# Designing a nanobody against HxsD

The target is the His-Xaa-Ser system protein HxsD from Bradyrhizobium.

Target sequence: MSIGVSGRPAPESDCANQLIEIDTTLHPVSAVQRTCYAVAGMAVFEISREADCLSLRVTPREGQRLDDVLDRLKTSLIDFTLREEIEARTQGLRELIWQTAFAEVRGRGL

Starting nanobody, numbered sequentially rather than by an antibody scheme: QVQLVETGGGLVQPGGSLRLSCTASGFTISGKILTWYRQAPGKQRELVAVIYRSRGKPNYTDSVRGRFTISRDNTKNMVYLQMNSLKPEDTAVYYCNVNFSLSWGQGTQVTVSS

Co-folded model of the target and the binder:
């Protein structure tokens, strides 16, 4: 029951979308979620999870080509995966800086 | 039938270079997203480099940017990873992947040690 699904020669659910499986040990769920949010203007997504896999049913919106949607989705997923590796490294440093700043304030009587 | 075979790994000293190759059979790499991943002992496999389907420039994880170069040869149906200025931290099994396939080759071991 996808948004904007129109009748097709084959069964509507089979013809109007494609299932993509994503290995979440390689591409974190958060990167997948950010990707879906970033490309929501091009497609509707249905997400289900099995173990270390995340199944993503991709239904292009009216006027969108499935191949273009899939290319944008995969490209964005790679970009967010790389971005999150950087964010993970800096998050620990930011928390350490934050904790150090609070410790200095407390130690100085604030 | 559909296979990815990584070769070119080996033992190399820090500062050395290696060129990894990935041969695809049973399908063509033209028009597909091409990636290299690596897995160090005791760690999860991580993305290293990508050639996008529709973009001109490859992208890399920060730890290898400027040292590694991903490339393709559509005529030979091959993907490459040129690795320069190797560091002990680059020690891993390297895997290529095409179009986010869940099927993996055996990988090729790269060991950077004195």
């Amino acid at each position: 029951m996808s948004i904007g699904v129109s009748g097709r020669p084959a069964p509507e659910s089979d013809c109007a979308n494609q299932l993509i499986e994503i290995d979440t040990t390689l591409h974190p769920v958060s990167a997948v979620q950010r990707t879906c949010y970033a490309v929501a203007g091009m497609a509707v997504f249905e997400i289900s999870r099995e173990a270390d896999c995340l199944s993503l049913r991709v239904t292009p919106r009216e006027g969108q080509r499935l191949d273009d949607v899939l290319d944008r989705l995969k490209t964005s997923l790679i970009d967010f995966t790389l971005r999150e590796e950087i964010e993970a490294r800096t998050q620990g440093l930011r928390e350490l800086i934050w904790q150090t700043a609070f410790a200095e304030v407390r130690g100085r009587g604030l | 039938q559909v296979q990815l075979v990584e070769t070119g790994g080996g033992l190399v000293q820090p500062g050395g270079s290696l060129r990894l190759s990935c041969t695809a059979s049973g399908f063509t790499i033209s028009g597909k997203i091409l990636t290299w991943y690596r897995q160090a002992p005791g760690k999860q496999r991580e993305l290293v480099a990508v050639i996008y389907r529709s973009r001109g420039k490859p992208n890399y994880t920060d730890s290898v940017r400027g040292r590694f170069t991903i490339s393709r040869d559509n005529t030979k149906n091959m993907v490459y990873l040129q690795m320069n200025s190797l560091k002990p931290e680059d020690t891993a099994v390297y895997y290529c992947n095409v179009n986010f396939s869940l099927s993996w080759g055996q990988g090729t071991q790269v060991t950077v040690s004195s």

All structures and binding changes here are computed predictions, not measurements.

## CDR1, CDR2 and the target helix

Problem: The binder's R53 packs against the target's D71, while its G56 has no steady contact. What do the CDR2 swaps R53S and G56S do?

Solution: Predicted affinity is higher, and this design becomes the baseline. S53 hydrogen-bonds to D71, and S56 stays off the target. A short polar side chain may fit beside D71 more easily than arginine, though neither swap is tested alone.

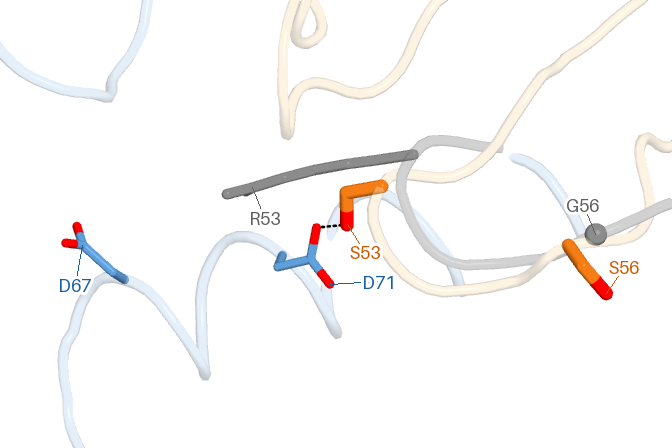
R53S and G56S near the target's D67 and D71, with old side chains in gray, new ones in orange and target residues in blue. The close-ups each come from a single predicted structure, whose polar contacts are dashed; the description keeps to bonds found in a majority of the models.

Problem: The binder's I33 packs on the target's K74, and its Y52 lies against T75, I78 and D79, hydrogen-bonding to D79. Its T28 and P58 have no steady contacts. How does a design with T28S, I33M, Y52P and P58T fare?

Solution: Predicted affinity is much higher, so all four swaps enter the baseline. M33 reaches both K74 and I78, while S28, P52 and T58 make no steady contact. The binder's S53 loses its hydrogen bond, but N99 gains one to K74, Y37 packs on the target's H27, and L102 meets D23. Flexible methionine and the removal of a bulky ring may let the whole face settle better, but no single swap can take the credit.

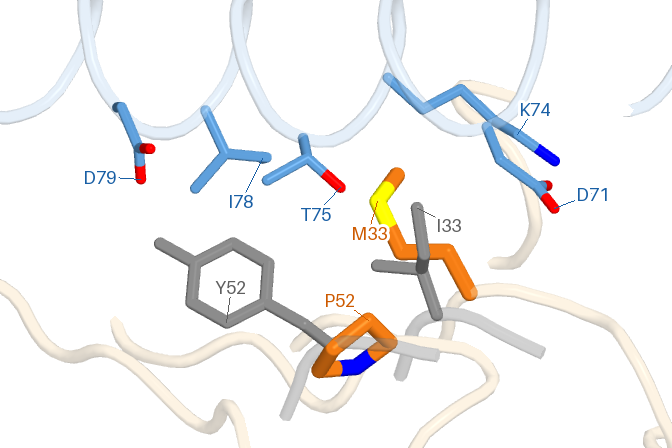
I33M and Y52P with the target's D71, K74, T75, I78 and D79.

Problem: The binder's V50 packs on the target's I78, S53 grazes D71, N99 hydrogen-bonds to K74, and S28 has no steady partner. What follows from S28I, V50I, S53A and N99D?

Solution: This design has lower predicted affinity, and the baseline stays. D99 forms a salt bridge with K74 and the binder's P52 meets T75, but its D62 loses a salt bridge to the target's R89. The other swaps leave their contacts much as before. A new charge pair evidently does not guarantee a net gain.

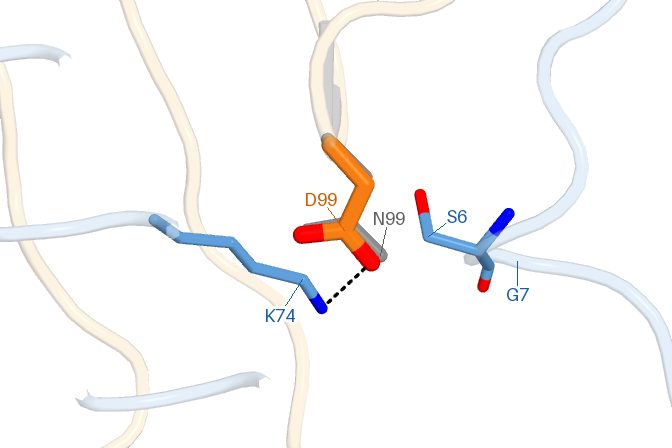
N99D with the target's S6, G7 and K74.

Problem: The binder's S53 only brushes the target's acidic D71. What happens when S53R alone restores the positive charge?

Solution: Predicted affinity is much lower. R53 makes salt bridges with the target's D68 and D71, but the binder loses Y37's packing on H27 and N99's hydrogen bond to K74. The long side chain may shift the binder at the expense of more valuable contacts, which fits the earlier gain when arginine was removed.

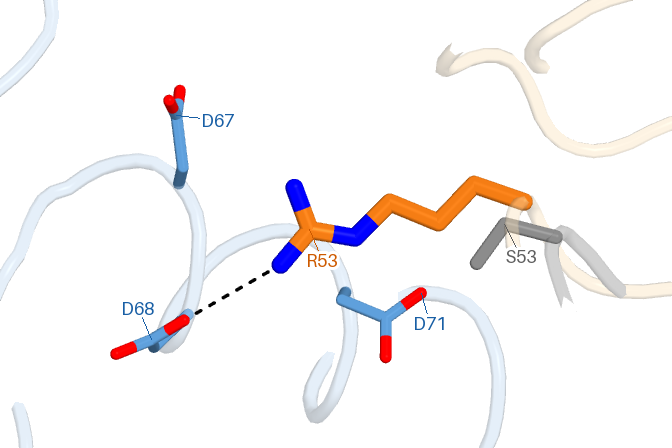
S53R with the target's D67, D68 and D71.

## CDR3 and its neighbors

Problem: In CDR3, N99 hydrogen-bonds to the target's K74, and L102 packs on the target's E21 and D23. How do N99K and L102E change things?

Solution: The pair leaves predicted affinity far lower, with no reliable placement of the binder. Each swap would put a charge beside a like charge, so repulsion is plausible at either site.

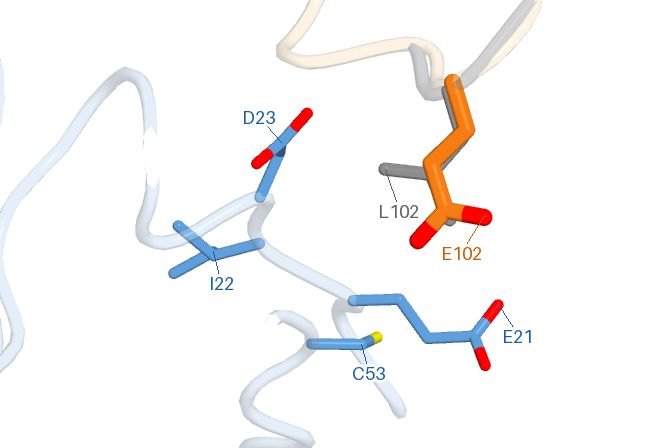
L102E, laid onto the baseline's pose, with the target's E21, I22, D23 and C53.

Problem: The ring of the binder's F100 touches the target's H27, K74, L77 and I78. What does F100I, another hydrophobic residue, do here?

Solution: Predicted affinity is much lower. I100 keeps three partners but misses H27, and the binder's N99 now hydrogen-bonds to K74 through the backbone instead. A shorter, branched side chain probably cannot span the patch as the flat ring does.

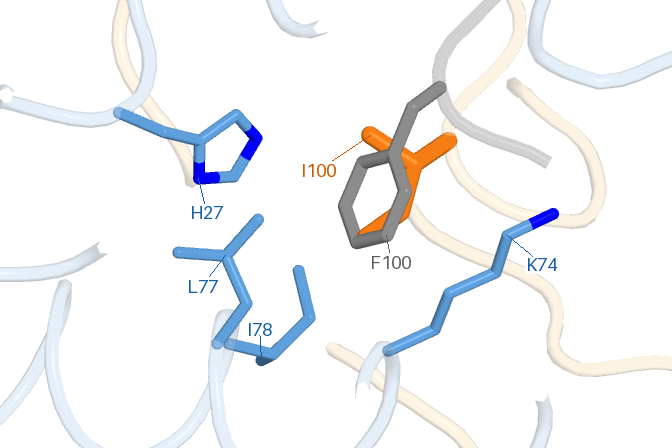
F100I with the target's H27, K74, L77 and I78.

Problem: The binder's M33 shares the target's K74 and I78 with F100, while its S28 and K57 lack steady contacts. Where do S28T, M33L, K57S and F100L take the design?

Solution: They give lower predicted affinity. L33 keeps methionine's partners, and T28 and S57 stay clear, but L100 loses H27 and L77. The binder's Y37 also stops packing on H27, and N99 loses its bond to K74. The missing ring is a likely cause, though the swaps come together.

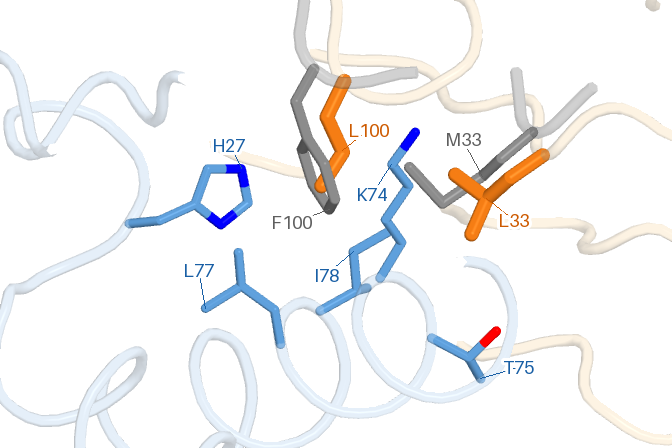
F100L and M33L with the target's H27, K74, T75, L77 and I78.

Problem: The binder's F100 links the target's H27 loop to its helix at K74, L77 and I78. What is the effect of F100A?

Solution: Predicted affinity is far lower, and the model finds no convincing pose. A lone methyl group presumably leaves most of this patch uncovered.

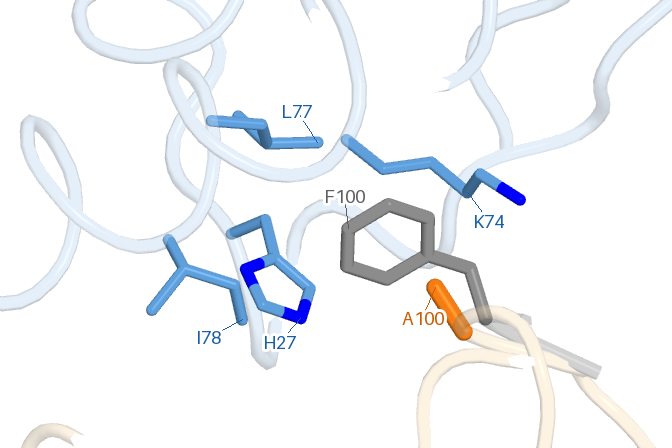
F100A, laid onto the baseline's pose, with the target's H27, K74, L77 and I78.

Problem: The binder's N99 offers a neutral amide as a hydrogen-bond partner for the target's K74. How does N99R compare?

Solution: With arginine, predicted affinity is much lower and no dependable pose emerges. A long, positive side chain probably crowds and repels K74, as lysine may have done earlier.

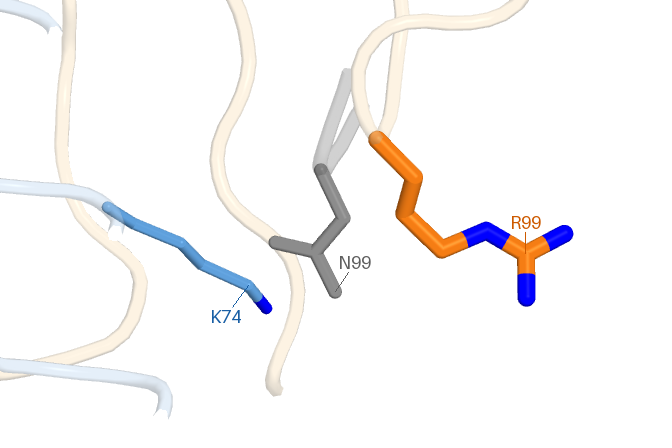
N99R with the target's K74.

## The surface around the target's I78

Problem: The binder's V50 rests on the target's I78. What does V50I do by itself, adding one carbon?

Solution: The result is much lower predicted affinity. I50 still packs on I78, so the contacts do not explain the drop, though space may be tight. The earlier design containing V50I lost less, which hints that its other swaps partly compensated.

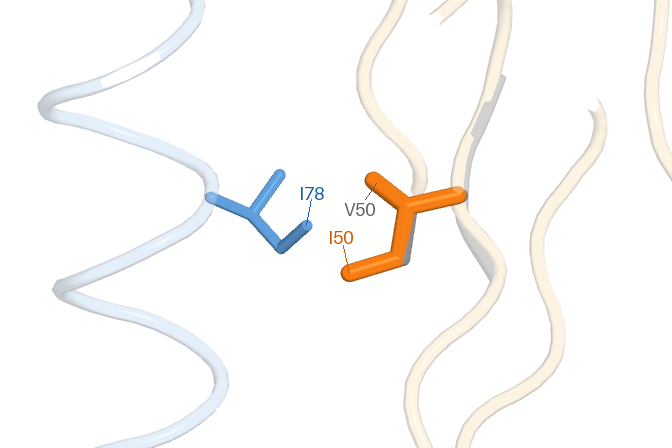
V50I with the target's I78.

Problem: The binder's F100 covers the target's I78 along with H27, K74 and L77. What happens with F100L alone?

Solution: Predicted affinity is lower, though by less than with isoleucine or alanine. L100 holds K74 and I78 but gives up H27 and L77, and the binder's N99 loses its bond to K74. Leucine seems only a partial substitute for the ring, and it could account for the earlier loss in the design that included it.

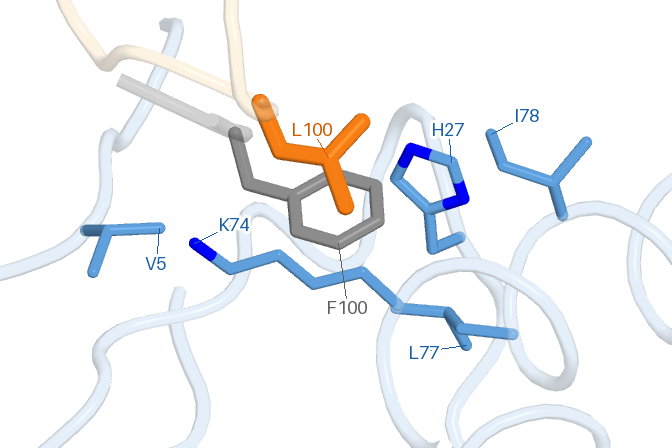
F100L with the target's V5, H27, K74, L77 and I78.

Problem: The binder's N59 hydrogen-bonds to the target's D79 and packs on L82. How does the similarly sized but nonpolar N59L fare?

Solution: Predicted affinity is much lower. L59 touches I78 instead of either former partner. The binder's S53 regains its bond to D71, while Y37 stops packing on H27. Leucine cannot hydrogen-bond with its side chain, so it may be a poor neighbor for the charged D79.

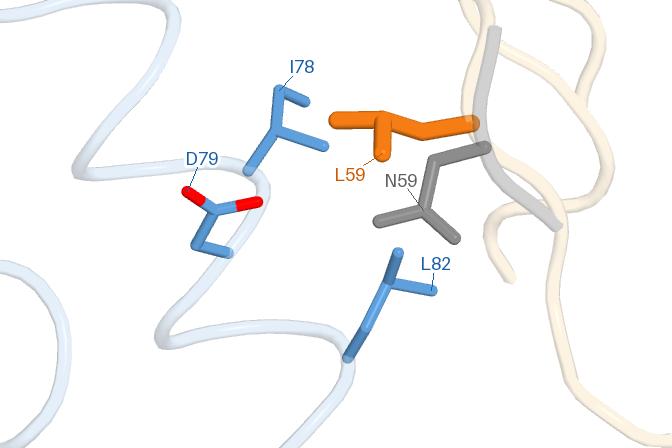
N59L with the target's I78, D79 and L82.

Problem: The binder's V50 has the target's I78 as its only partner. What comes of trimming it with V50A?

Solution: Predicted affinity is higher, and V50A joins the baseline. A50 still touches I78, while the binder's M33 adds T75 and its N59 adds I78. Less bulk probably lets the helix nestle closer, matching the order of alanine over valine over isoleucine.

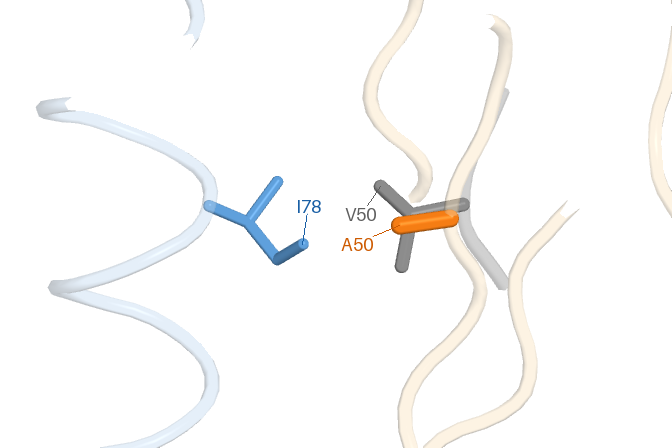
V50A with the target's I78.

## Across the CDR loops

Problem: The binder's G31 grazes the target's K74, N99 hydrogen-bonds to it, F100 spans the patch from H27 to I78, and L102 lies on E21 and D23. What do G31S, N99Y, F100N and L102I do together?

Solution: Predicted affinity is far lower, and the binder has no trustworthy pose. Losing the ring at position 100 may be enough, given the single swaps there, so little can be said about the others.

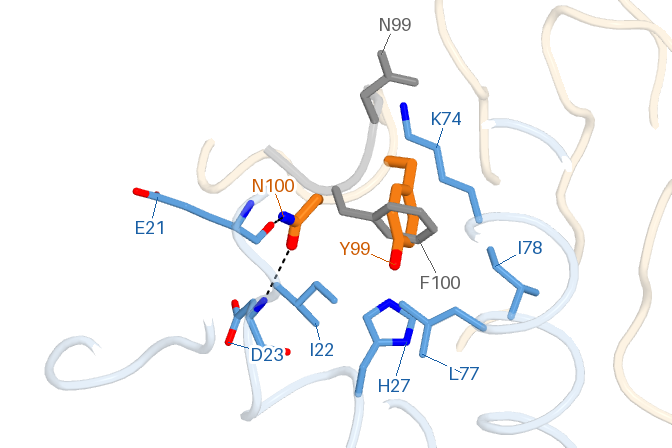
F100N and N99Y with the target's E21, I22, D23, H27, K74, L77 and I78.

Problem: The binder's A50 touches the target's I78, and its L102 packs on the strand residues E21 and D23. How do A50L and L102N fare?

Solution: This pair has much lower predicted affinity and no clear docking position. Leucine probably overfills the space at position 50, and asparagine may pack less well on the strand, but the effects cannot be separated.

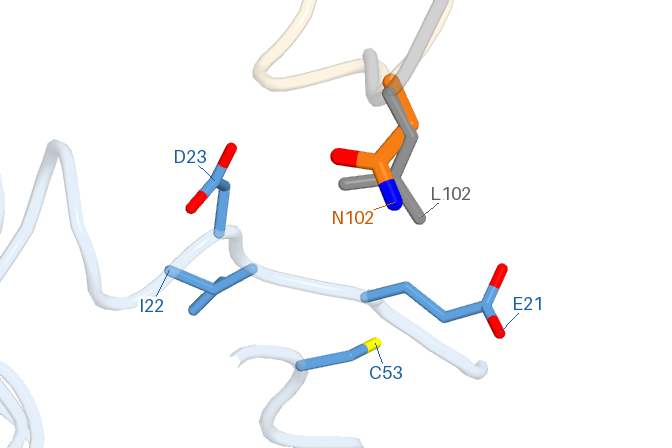
L102N, laid onto the baseline's pose, with the target's E21, I22, D23 and C53.

Problem: The binder's M33 packs on the target's K74, T75 and I78, P52 brushes T75, K57 now forms a salt bridge with D79, and S56 has no steady contact. What results from M33D, P52Y, S56D and K57G?

Solution: Predicted affinity is much lower. Y52 packs on T75 and I78 and hydrogen-bonds to D79, while the binder's R55 meets T75 and forms a salt bridge with D79. However, D33 makes only a hydrogen bond to T75, and D56 and G57 have no steady partners. The Y37 packing on H27, the N59 contact with I78 and the N99 bond to K74 all disappear. The CDR2 gains may not repay losing methionine's nonpolar cover and these other contacts.

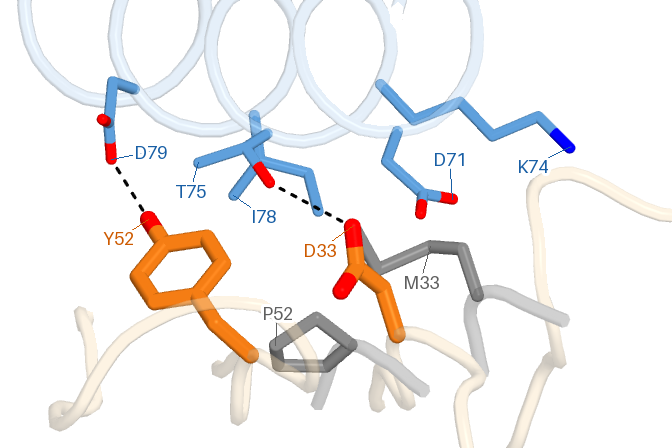
M33D and P52Y with the target's D71, K74, T75, I78 and D79.

Problem: The binder's S53 skims the target's D71, and its F100 sits on H27, K74, L77 and I78. What is the effect of S53A with F100G?

Solution: The design has far lower predicted affinity and cannot be placed with confidence. Glycine removes even more than F100A did, making it the likelier cause.

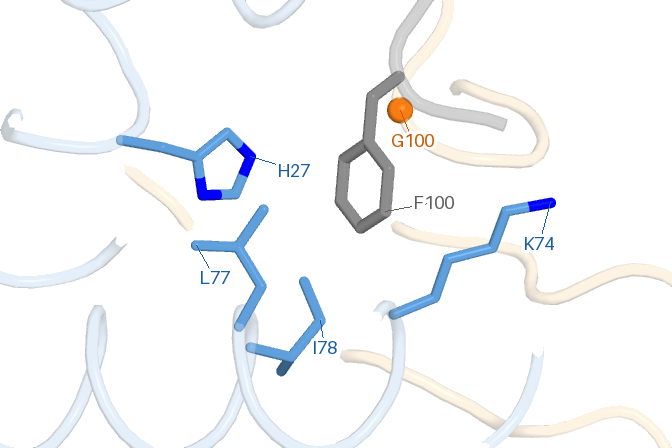
F100G with the target's H27, K74, L77 and I78.

Problem: The binder's S53 lies near the target's D71, N99 bonds to K74, F100 covers the patch around L77, and L102 meets the acidic E21 and D23. How do S53V, N99G, F100G and L102R fare?

Solution: Predicted affinity is much lower, with no settled pose. Arginine could in principle pair with the acidic strand, but any benefit is probably swamped by removing the side chains at positions 99 and 100.

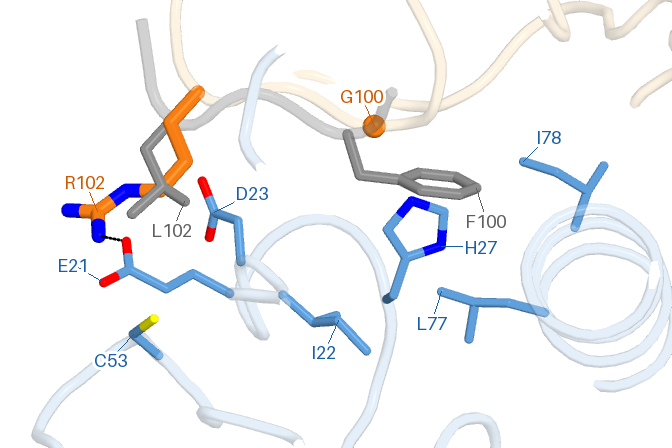
F100G and L102R with the target's E21, I22, D23, H27, C53, L77 and I78.

## What HxsD wants from a binder

The best design carries T28S, I33M, V50A, Y52P, R53S, G56S and P58T. Its modelled interface is confident, and its predicted affinity is much higher than the starting nanobody's.

Final sequence: QVQLVETGGGLVQPGGSLRLSCTASGFSISGKMLTWYRQAPGKQRELVAAIPSSRSKTNYTDSVRGRFTISRDNTKNMVYLQMNSLKPEDTAVYYCNVNFSLSWGQGTQVTVSS

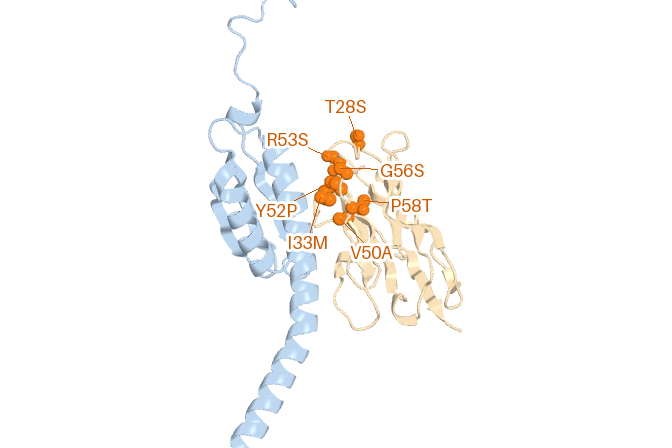
The final complex, with the target in pale blue, the binder in pale orange and side chains that differ from the start as orange spheres.

The predictions favor close nonpolar packing around the target's I78. The binder needs phenylalanine's broad ring at position 100, reaching H27, K74, L77 and I78, and does best with little bulk at position 50. Small, polar side chains are favored at positions 53, 59 and 99. Methionine at 33, proline at 52 and leucine at 102 belong to the best design, but their individual contributions are not isolated.

The binder's framework, untested by swaps, supplies much of the remaining contact. Y37, R45 and W104 pack on the target's L26, and L47 covers I78, T81 and L82. At the edge, the binder's T61 hydrogen-bonds to E85, while K57 and D62 form salt bridges with D79 and R89.

The predictions argue against shrinking F100, enlarging position 50, making N59 nonpolar, or placing a positive charge beside the target's K74. They also disfavor adding salt bridges at the cost of the binder's Y37 packing on H27 and its N99 hydrogen bond to K74.